# Side-chain changes in a minibinder for a NIPSNAP domain-containing protein

A phenylalanine projects from a long loop of the target, a bacterial NIPSNAP domain-containing protein, and two helices of a 73-residue minibinder gather around its ring. All structures and binding effects here are a prediction model's plausible guesses, not measurements.

Target: MRRNRTDPPRPDVLRDGPAGVRRGLPRCATLTLTFSGGVRMIYELRTYNLTANSVPEVERRFAEKIEARTKLSPLVGFWHTEIGPLNQIVHLWAYESLQQRADVRTRAIADGIWPPDITEFAVSMESDILLGSPVNDPLDGPREWGNLYELRMYTFPSGTVRSVMQQFSEQAAKRLEMYPGCFFMSDLGQLNRFYQLWPYKDWAHRDEMRAIYLKEGIWPAHTDVSAVHQLVRHMVPASFSPLH

Starting binder: VSLFTPEEQASILRQYDPQFSGLEEQGWGDAFIDLFITANVRRNAARLGLDEAELEELRELAKGLYARRRAAA

The predicted pose of the binder on its target:
């Protein structure tokens, strides 16, 4: 459950005044709404393959620069892989547009605050631009979702991934009421991919939740087309990751 | 009769309008936008402590705005 189970509705507070007891006042005249991250934003998923044993030092170098960098645009999360392909860092950034991304990155380089120097450890680097699902929680700041993140990366036949994300999103309500998750689909980079990001407190929590999903028929989702390739990564958030 | 004041209604509509513009610019259709409305009404109702009647009115305000945008297109 991304938040506590349903809180009871709060009663409006009555105010005493010179004329005696008044019935409940309406809420603030302006209600501030939040909207799911992803539907107005684009995301950049960066995947770096590193030399063996270098993740701690690479994360330390990122940690030294991350505060200044995140003043320019949001980091959504930063992880290293624990199961799946070894020696990777995976980090996800949010932007308002490709133009804003270009402006931010140019400014960061010009100001000397980015990137961290990790050239001695870098084997390869990939960047993918993603669109988010409307069912995602707002990805606008720190969350305490857990120490284990499962990133599922499914490739679908060309021309089907928008429908796939829609179908997954339509079927996710009961699962997302129990614990958070995020969906994305490819826009640029590796095409035809659908992404699922599932946080868990730990491995025991993952086993528990998956058992409930199966017992109650909550998951898996059904789609009209099958994935042609599926990858999974289990990742641990870096100390400075907003999603942790 | 509305459970939100006219000022609250106007504020709700002003906040939804750019969301629908963004979804339309990304090429999403009616079914996806309905998911957007449903997911975000539930989330905001929980965060703001809205009861079920207020939740349903929030949903209807968002759906009404989208229907008007669609008719104008």
């Amino acid at each position: 459950m991304r938040r506590n189970r349903t809180d009871p509705p709060r009663p409006d507070v009555l105010r005493d005044g010179p004329a005696g007891v008044r019935r409940g006042l309406p809420r603030c005249a302006t209600l501030t709404l939040t909207f799911s991250g992803g539907v107005r934003m684009i995301y950049e998923l960066r995947t770096y393959n590193l030399t063996a044993n270098s993740v701690p030092e690479v994360e330390r170098r990122f940690a030294e620069k991350i505060e200044a960098r995140t003043k320019l645009s949001p980091l959504v999360g930063f992880w290293h892989t624990e199961i799946g392909p070894l020696n990777q860092i995976v980090h996800l950034w949010a932007y308002e547009s490709l133009q804003q991304r270009a402006d931010v990155r140019t400014r960061a380089i010009a100001d000397g605050i980015w990137p961290p120097d990790i050239t001695e450890f870098a084997v390869s680097m990939e960047s993918d631009i993603l669109l988010g699902s409307p069912v995602n929680d707002p990805l606008d700041g720190p969350r305490e979702w857990g120490n284990l993140y499962e990133l599922r990366m499914y490739t679908f036949p060309s021309g089907t991934v928008r429908s796939v994300m829609q179908q997954f999103s339509e079927q996710a309500a009961k699962r997302l009421e129990m614990y958070p998750g995020c969906f994305f689909m490819s826009d640029l980079g590796q095409l035809n991919r659908f992404y699922q990001l599932w946080p868990y407190k730990d491995w025991a929590h993952r086993d528990e939740m998956r058992a409930i999903y199966l017992k109650e028929g909550i998951w898996p989702a059904h789609t009209d087309v099958s994935a042609v390739h599926q990858l999974v990564r289990h990742m641990v958030p870096a100390s400075f990751s907003p999603l942790h | 009769v509305s459970l939100f004041t006219p000022e609250e209604q106007a504020s709700i509509l002003r906040q939804y309008d750019p969301q629908f513009s963004g979804l339309e610019e990304q090429g999403w259709g009616d079914a996806f936008i309905d998911l957007f409305i449903t997911a975000n009404v539930r989330r905001n109702a929980a965060r703001l402590g809205l009861d079920e009647a207020e939740l349903e009115e929030l949903r209807e305000l968002a759906k009404g705005l989208y229907a008007r945008r669609r008719a104008a297109a």

That ring is target Phe35. The site also includes a second target loop around Pro134 and a helix carrying Arg162 through Glu170. Each mutant is built on, and compared with, the best binder so far, called the incumbent.

## Mutant 1: F4D

Binder Phe4, in the loop before helix 1, rests against target Leu31. Per the model, F4D probably lowers affinity, so the starting binder stays.

The aspartate finds no lasting partner, and the binder shifts. A short, charged side chain is presumably a poor substitute for a ring beside leucine.

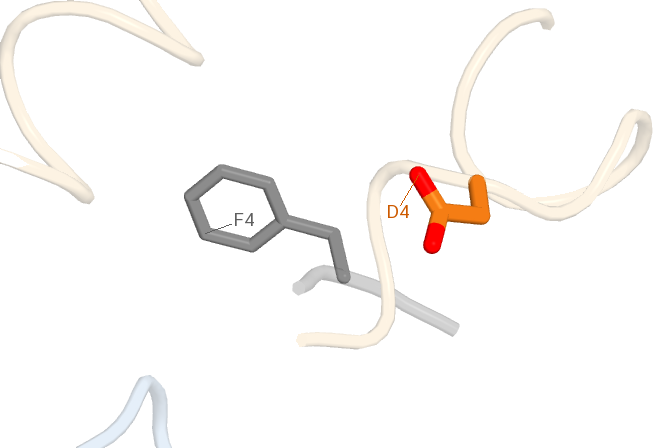
F4D, with the old binder laid onto the new pose, the old side chain gray and the new one orange; target residues, blue in other close-ups, are too distant to appear. The close-ups each come from a single predicted structure, whose polar contacts are dashed; the text follows the consensus of the predictions, so the two can differ.

## Mutant 2: F32M

Binder Phe32, on helix 2, contacts target Ser133, Pro134, Met165 and Gln166. F32M leaves the predicted hold on the target tighter, and this mutant becomes the incumbent.

Methionine keeps target Pro134 and Gln166 and adds Ser169. As the pose adjusts, binder Trp28 also reaches target Pro134. A flexible nonpolar chain may fit between the target's loop and helix better than a rigid ring.

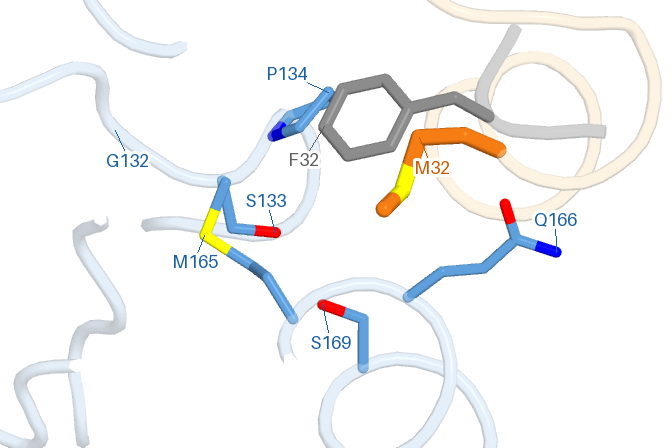
F32M among target Pro134, Met165, Gln166 and Ser169.

## Mutant 3: P18A+G22A+Q26K+M32E

On helix 1, binder Pro18 and Gly22 graze target Val39, and the backbone of binder Gln26 hydrogen-bonds to target Arg162. Binder Met32 lies against target Pro134, Gln166 and Ser169. Predicted affinity following these changes decreases, and the incumbent stands.

Binder Glu32 forms a salt bridge with target Arg162, but binder Trp28 loses its packing against that arginine and target Met165. Charge at position 32 may disturb this cluster, though four simultaneous changes leave the cause open.

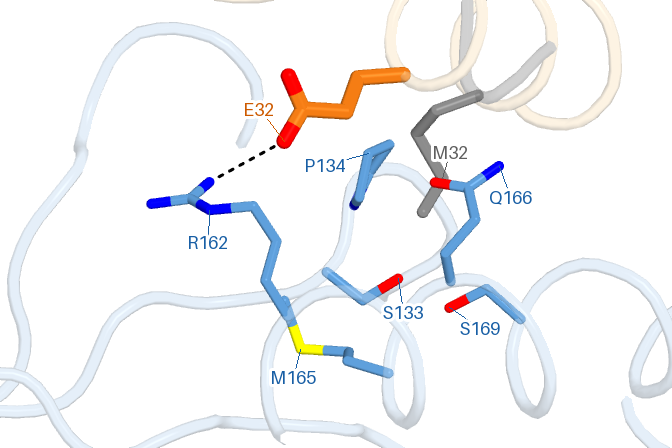
M32E with target Pro134, Arg162, Met165 and Gln166.

## Mutant 4: Q19V

Binder Gln19, on helix 1, leans on target Phe35. The model places Q19V about level with the incumbent, which is retained.

Valine touches both Phe35 and Val39 of the target, but the pose moves and binder Glu25 loses a salt bridge to target Arg40. The gains and losses may cancel.

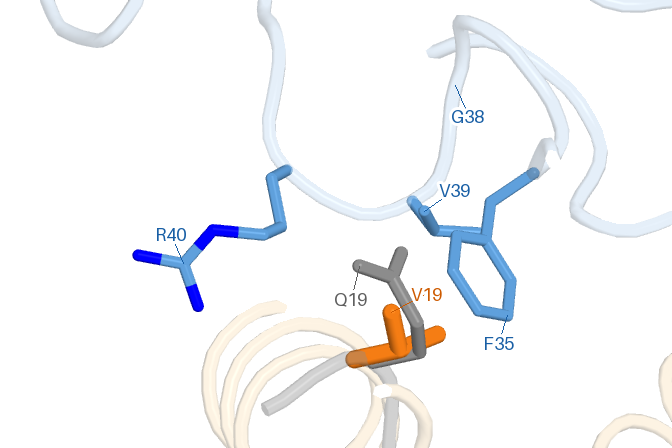
Q19V beside target Phe35, Val39 and Arg40.

## Mutant 5: S11E

Binder Ser11, on helix 1, only brushes target Leu31. With S11E, modelled affinity holds roughly steady, and serine stays.

Glutamate makes the same marginal contact and gains no charged partner, which probably explains the indifference.

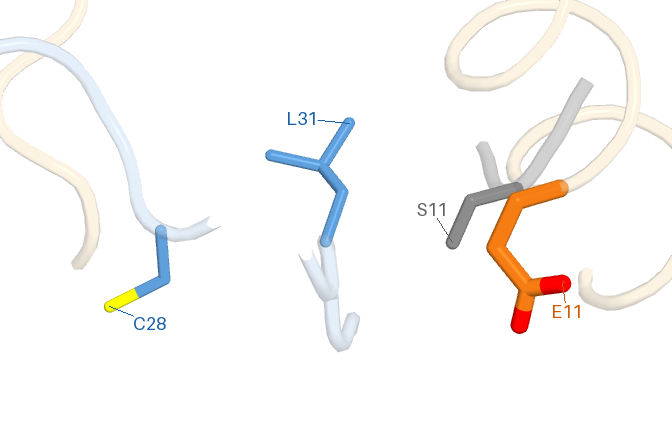
S11E near target Cys28 and Leu31.

## Mutant 6: Q26K

Binder Gln26 ends helix 1, its backbone hydrogen-bonded to target Arg162. Per the model, Q26K on its own probably boosts affinity, and it joins F32M in the incumbent.

Lysine preserves that bond, adds one to the backbone of target Arg40 and lies against target Leu131. Its long, amine-tipped chain seems suited to both packing and reaching a backbone carbonyl. In mutant 3, the accompanying changes apparently masked this benefit.

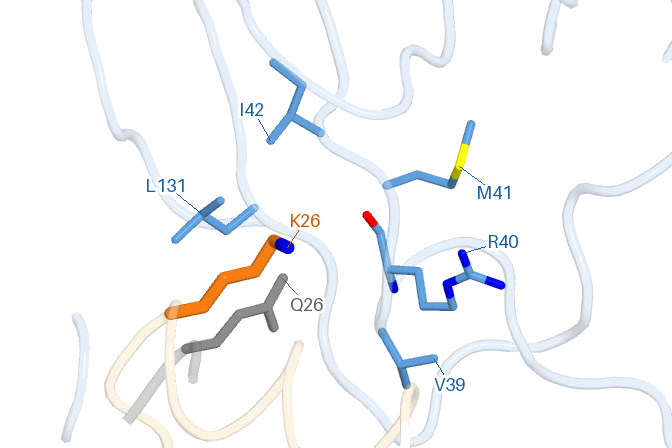
Q26K with target Val39, Arg40, Met41 and Leu131.

## Mutant 7: E8F

Binder Glu8, early in helix 1, forms a salt bridge with target Arg27. E8F leaves the computed hold far looser and is set aside.

The new ring settles on target Leu31, while binder Phe4 loses that contact and binder Lys26 loses its bond to target Arg40. This rearrangement, together with the missing salt bridge, may account for the drop.

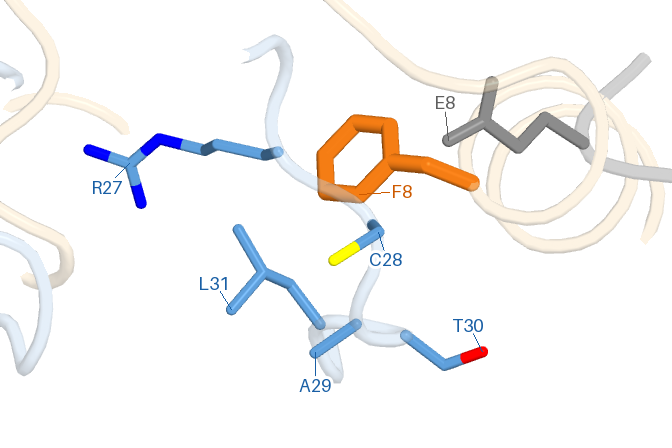
E8F alongside target Arg27 through Leu31.

## Mutant 8: P6D

Binder Pro6, near the start of helix 1, has no persistent contact with the target. Expected affinity following P6D is essentially maintained, and the incumbent remains.

Aspartate finds no partner either, suggesting that this position contributes little to the interface.

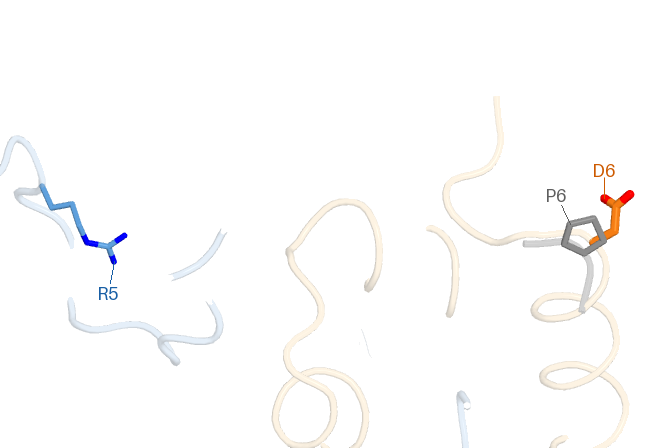
P6D with target Arg5.

## Mutant 9: G27Y+W28V+A31K+D51W

In the loop joining the binder's first two helices, Gly27 skims target Arg162, and Trp28 nestles among target Pro134, Arg162, Met165 and Met185. Binder Ala31, on helix 2, grazes target Gln166, and binder Asp51, in a later loop, pairs with target Arg23. The prediction places this mutant below the incumbent, so it is dropped.

Binder Tyr27 reaches target Val39, Gly132 and Pro134, binder Lys31 meets target Gln166 and Glu170, and binder Trp51 meets target Arg22. Binder Val28, however, retains only target Arg162. Losing the broad indole plausibly outweighs the additions, although that change is not tested alone.

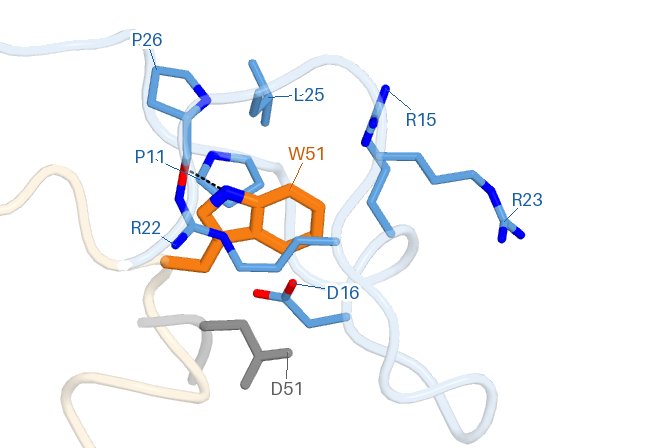
D51W near target Arg15, Arg22 and Arg23.

## Mutant 10: A31Q

Binder Ala31 makes only glancing contact with target Gln166. When the binder is modified through A31Q, its predicted affinity holds about steady, and alanine is kept.

Glutamine hydrogen-bonds to target Gln166 and Glu170, while binder Leu3 and Phe4 let go of target Arg27. The new bonds may merely replace bonds to water, or be offset by those losses.

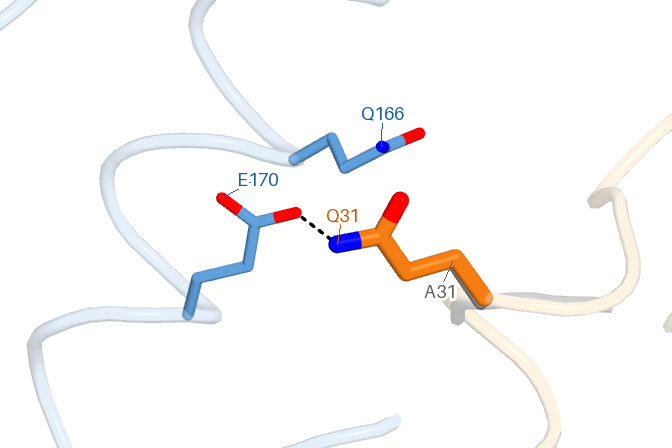
A31Q with target Gln166 and Glu170.

## Mutant 11: G22L+M32Q+N40I+D51T

Binder Gly22 brushes target Val39, Met32 sits by target Pro134, Gln166 and Ser169, and Asp51 pairs with target Arg23. Binder Asn40, on helix 2, touches target Phe35 and bonds to the backbone of target Thr34. Per the model, these changes probably lower affinity sharply, and none is kept.

The binder cannot be placed reliably, so no contacts are available to explain the result. Crowding at binder positions 22 and 40, or added polarity at 32, are possible causes.

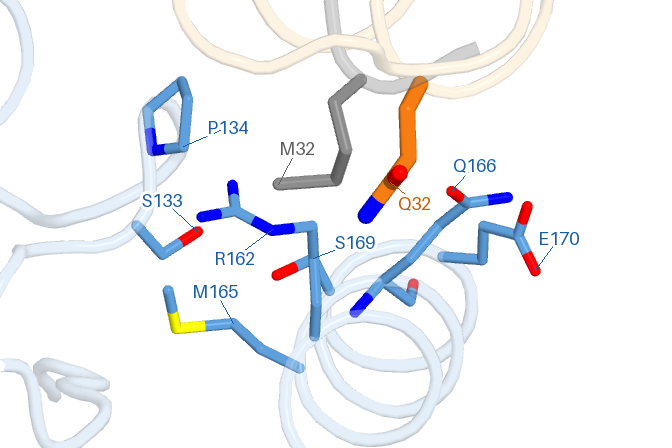
M32Q, laid onto the incumbent's pose, among target Pro134, Met165, Gln166 and Ser169.

## Mutant 12: L3E+S21D+K26Q+T38D

Binder Leu3, in the opening loop, bonds through its backbone to target Arg27, and binder Lys26 engages target Arg40, Leu131 and Arg162. The binder's helical Ser21 and Thr38 have no stable partners. The changes leave the modelled hold looser, and the incumbent stays.

Binder Glu3 keeps the backbone bond, and the two aspartates add almost no contact. Binder Gln26 bonds to the backbone of target Gly38 and Val39 but gives up target Leu131. A cost for removing lysine would agree with mutant 6, though the added negative charges may also matter.

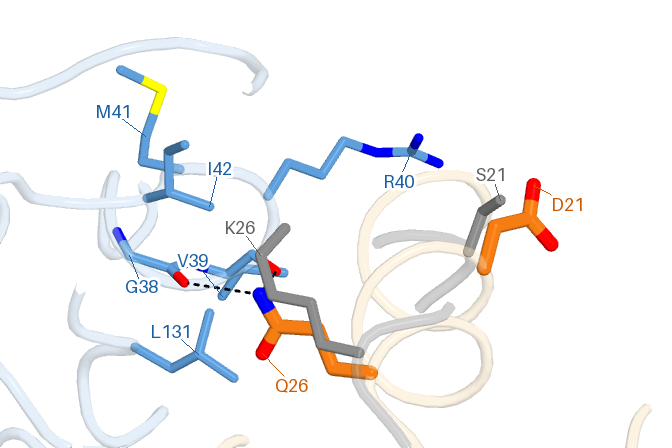
K26Q and S21D with target Gly38, Val39, Arg40 and Leu131.

## Mutant 13: R47E

Binder Arg47, on helix 2, hydrogen-bonds to target Thr34 and the backbone of target Thr32. Computed affinity following R47E decreases, so arginine remains.

Glutamate makes no lasting contact. It is shorter and cannot donate hydrogen bonds, which likely leaves this part of the target loop unsecured.

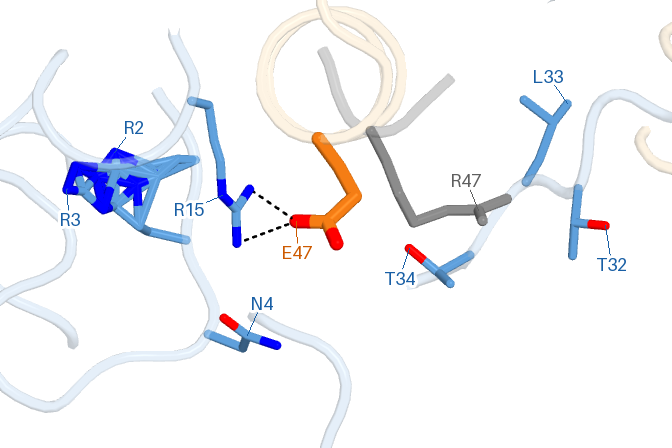
R47E near target Thr32, Leu33 and Thr34.

## Mutant 14: L35R

Binder Leu35, on helix 2, lies against target Ser169 and Glu170. The model places L35R far below the incumbent, and it is discarded.

No dependable pose emerges, so the reason is uncertain. Despite the nearby target glutamate, this spot may need compact nonpolar packing that a long, charged chain cannot supply.

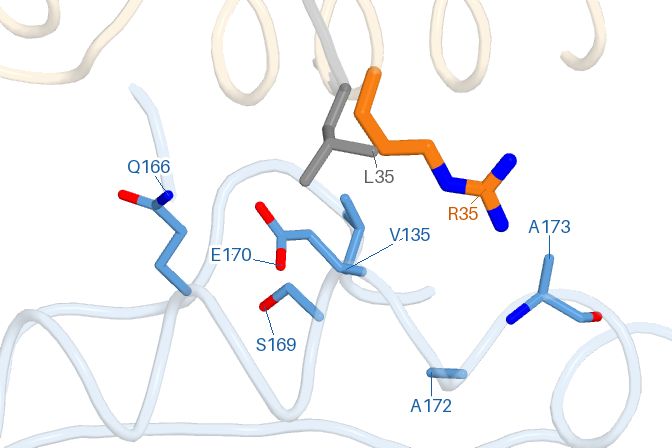
L35R, laid onto the incumbent's pose, beside target Val135, Ser169 and Glu170.

## Mutant 15: L3Q+E8F+G22A+N40S

Binder Leu3 and Glu8 both engage target Arg27, binder Gly22 skims target Val39, and binder Asn40 contacts target Thr34 and Phe35. With these changes, predicted affinity rises, and all four enter the incumbent.

Binder Phe8 now rests on target Ala29 and Thr30, rather than Leu31 as in mutant 7. Binder Ser40 keeps target Phe35, while the new glutamine and alanine touch the target only lightly. Binder Lys26 trades its bond to target Arg40 for bonds to the backbone of target Gly38 and Met41. The other changes may let the ring find a better seat, but no single change can take the credit.

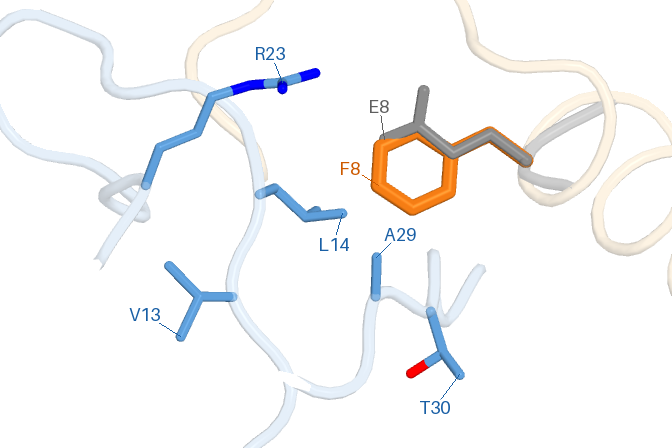
E8F, with the old binder laid onto the new pose, near target Val13, Leu14, Ala29 and Thr30.

## The resulting design: L3Q+E8F+G22A+Q26K+F32M+N40S

Mutant 15 is the best overall, predicted to bind far better than the start and with a confidently modelled interface.

Final binder: VSQFTPEFQASILRQYDPQFSALEEKGWGDAMIDLFITASVRRNAARLGLDEAELEELRELAKGLYARRRAAA

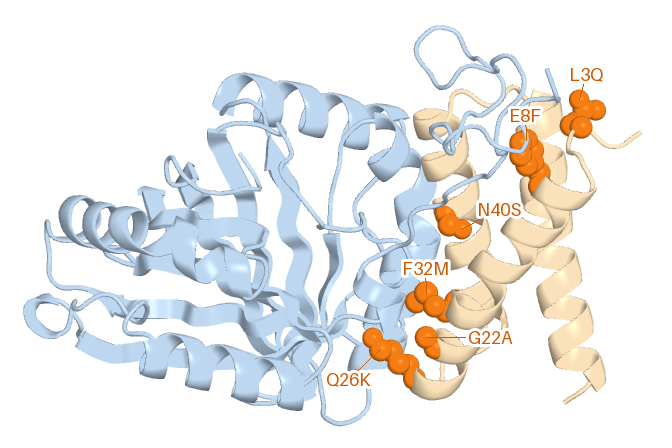
The whole final complex, with the target pale blue, the binder pale orange and side chains that differ from the start as orange spheres.

## What this target wants

The predictions favor a binder that surrounds target Phe35, here with Gln15, Tyr16, Gln19, Phe36 and a small polar residue at 40. They also favor hydrogen-bond donors that reach the target's backbone, as binder Gln15, Arg43, Asn44 and Arg47 do, with lysine preferred over glutamine at 26. Toward target Pro134 and the neighboring helix, they favor nonpolar packing from binder Trp28, Met32 and Leu35. Single changes support the choices at 26, 32, 35 and 47, while the rest are inferred from contacts or combined changes.

Binder positions 6, 11, 19 and 31 tolerate the single changes tried, without clear gain, and phenylalanine at 8 is favored only in combination. The predictions argue against aspartate at 4, arginine at 35 and glutamate at 47 and, less certainly, against shrinking binder Trp28 or making position 32 polar.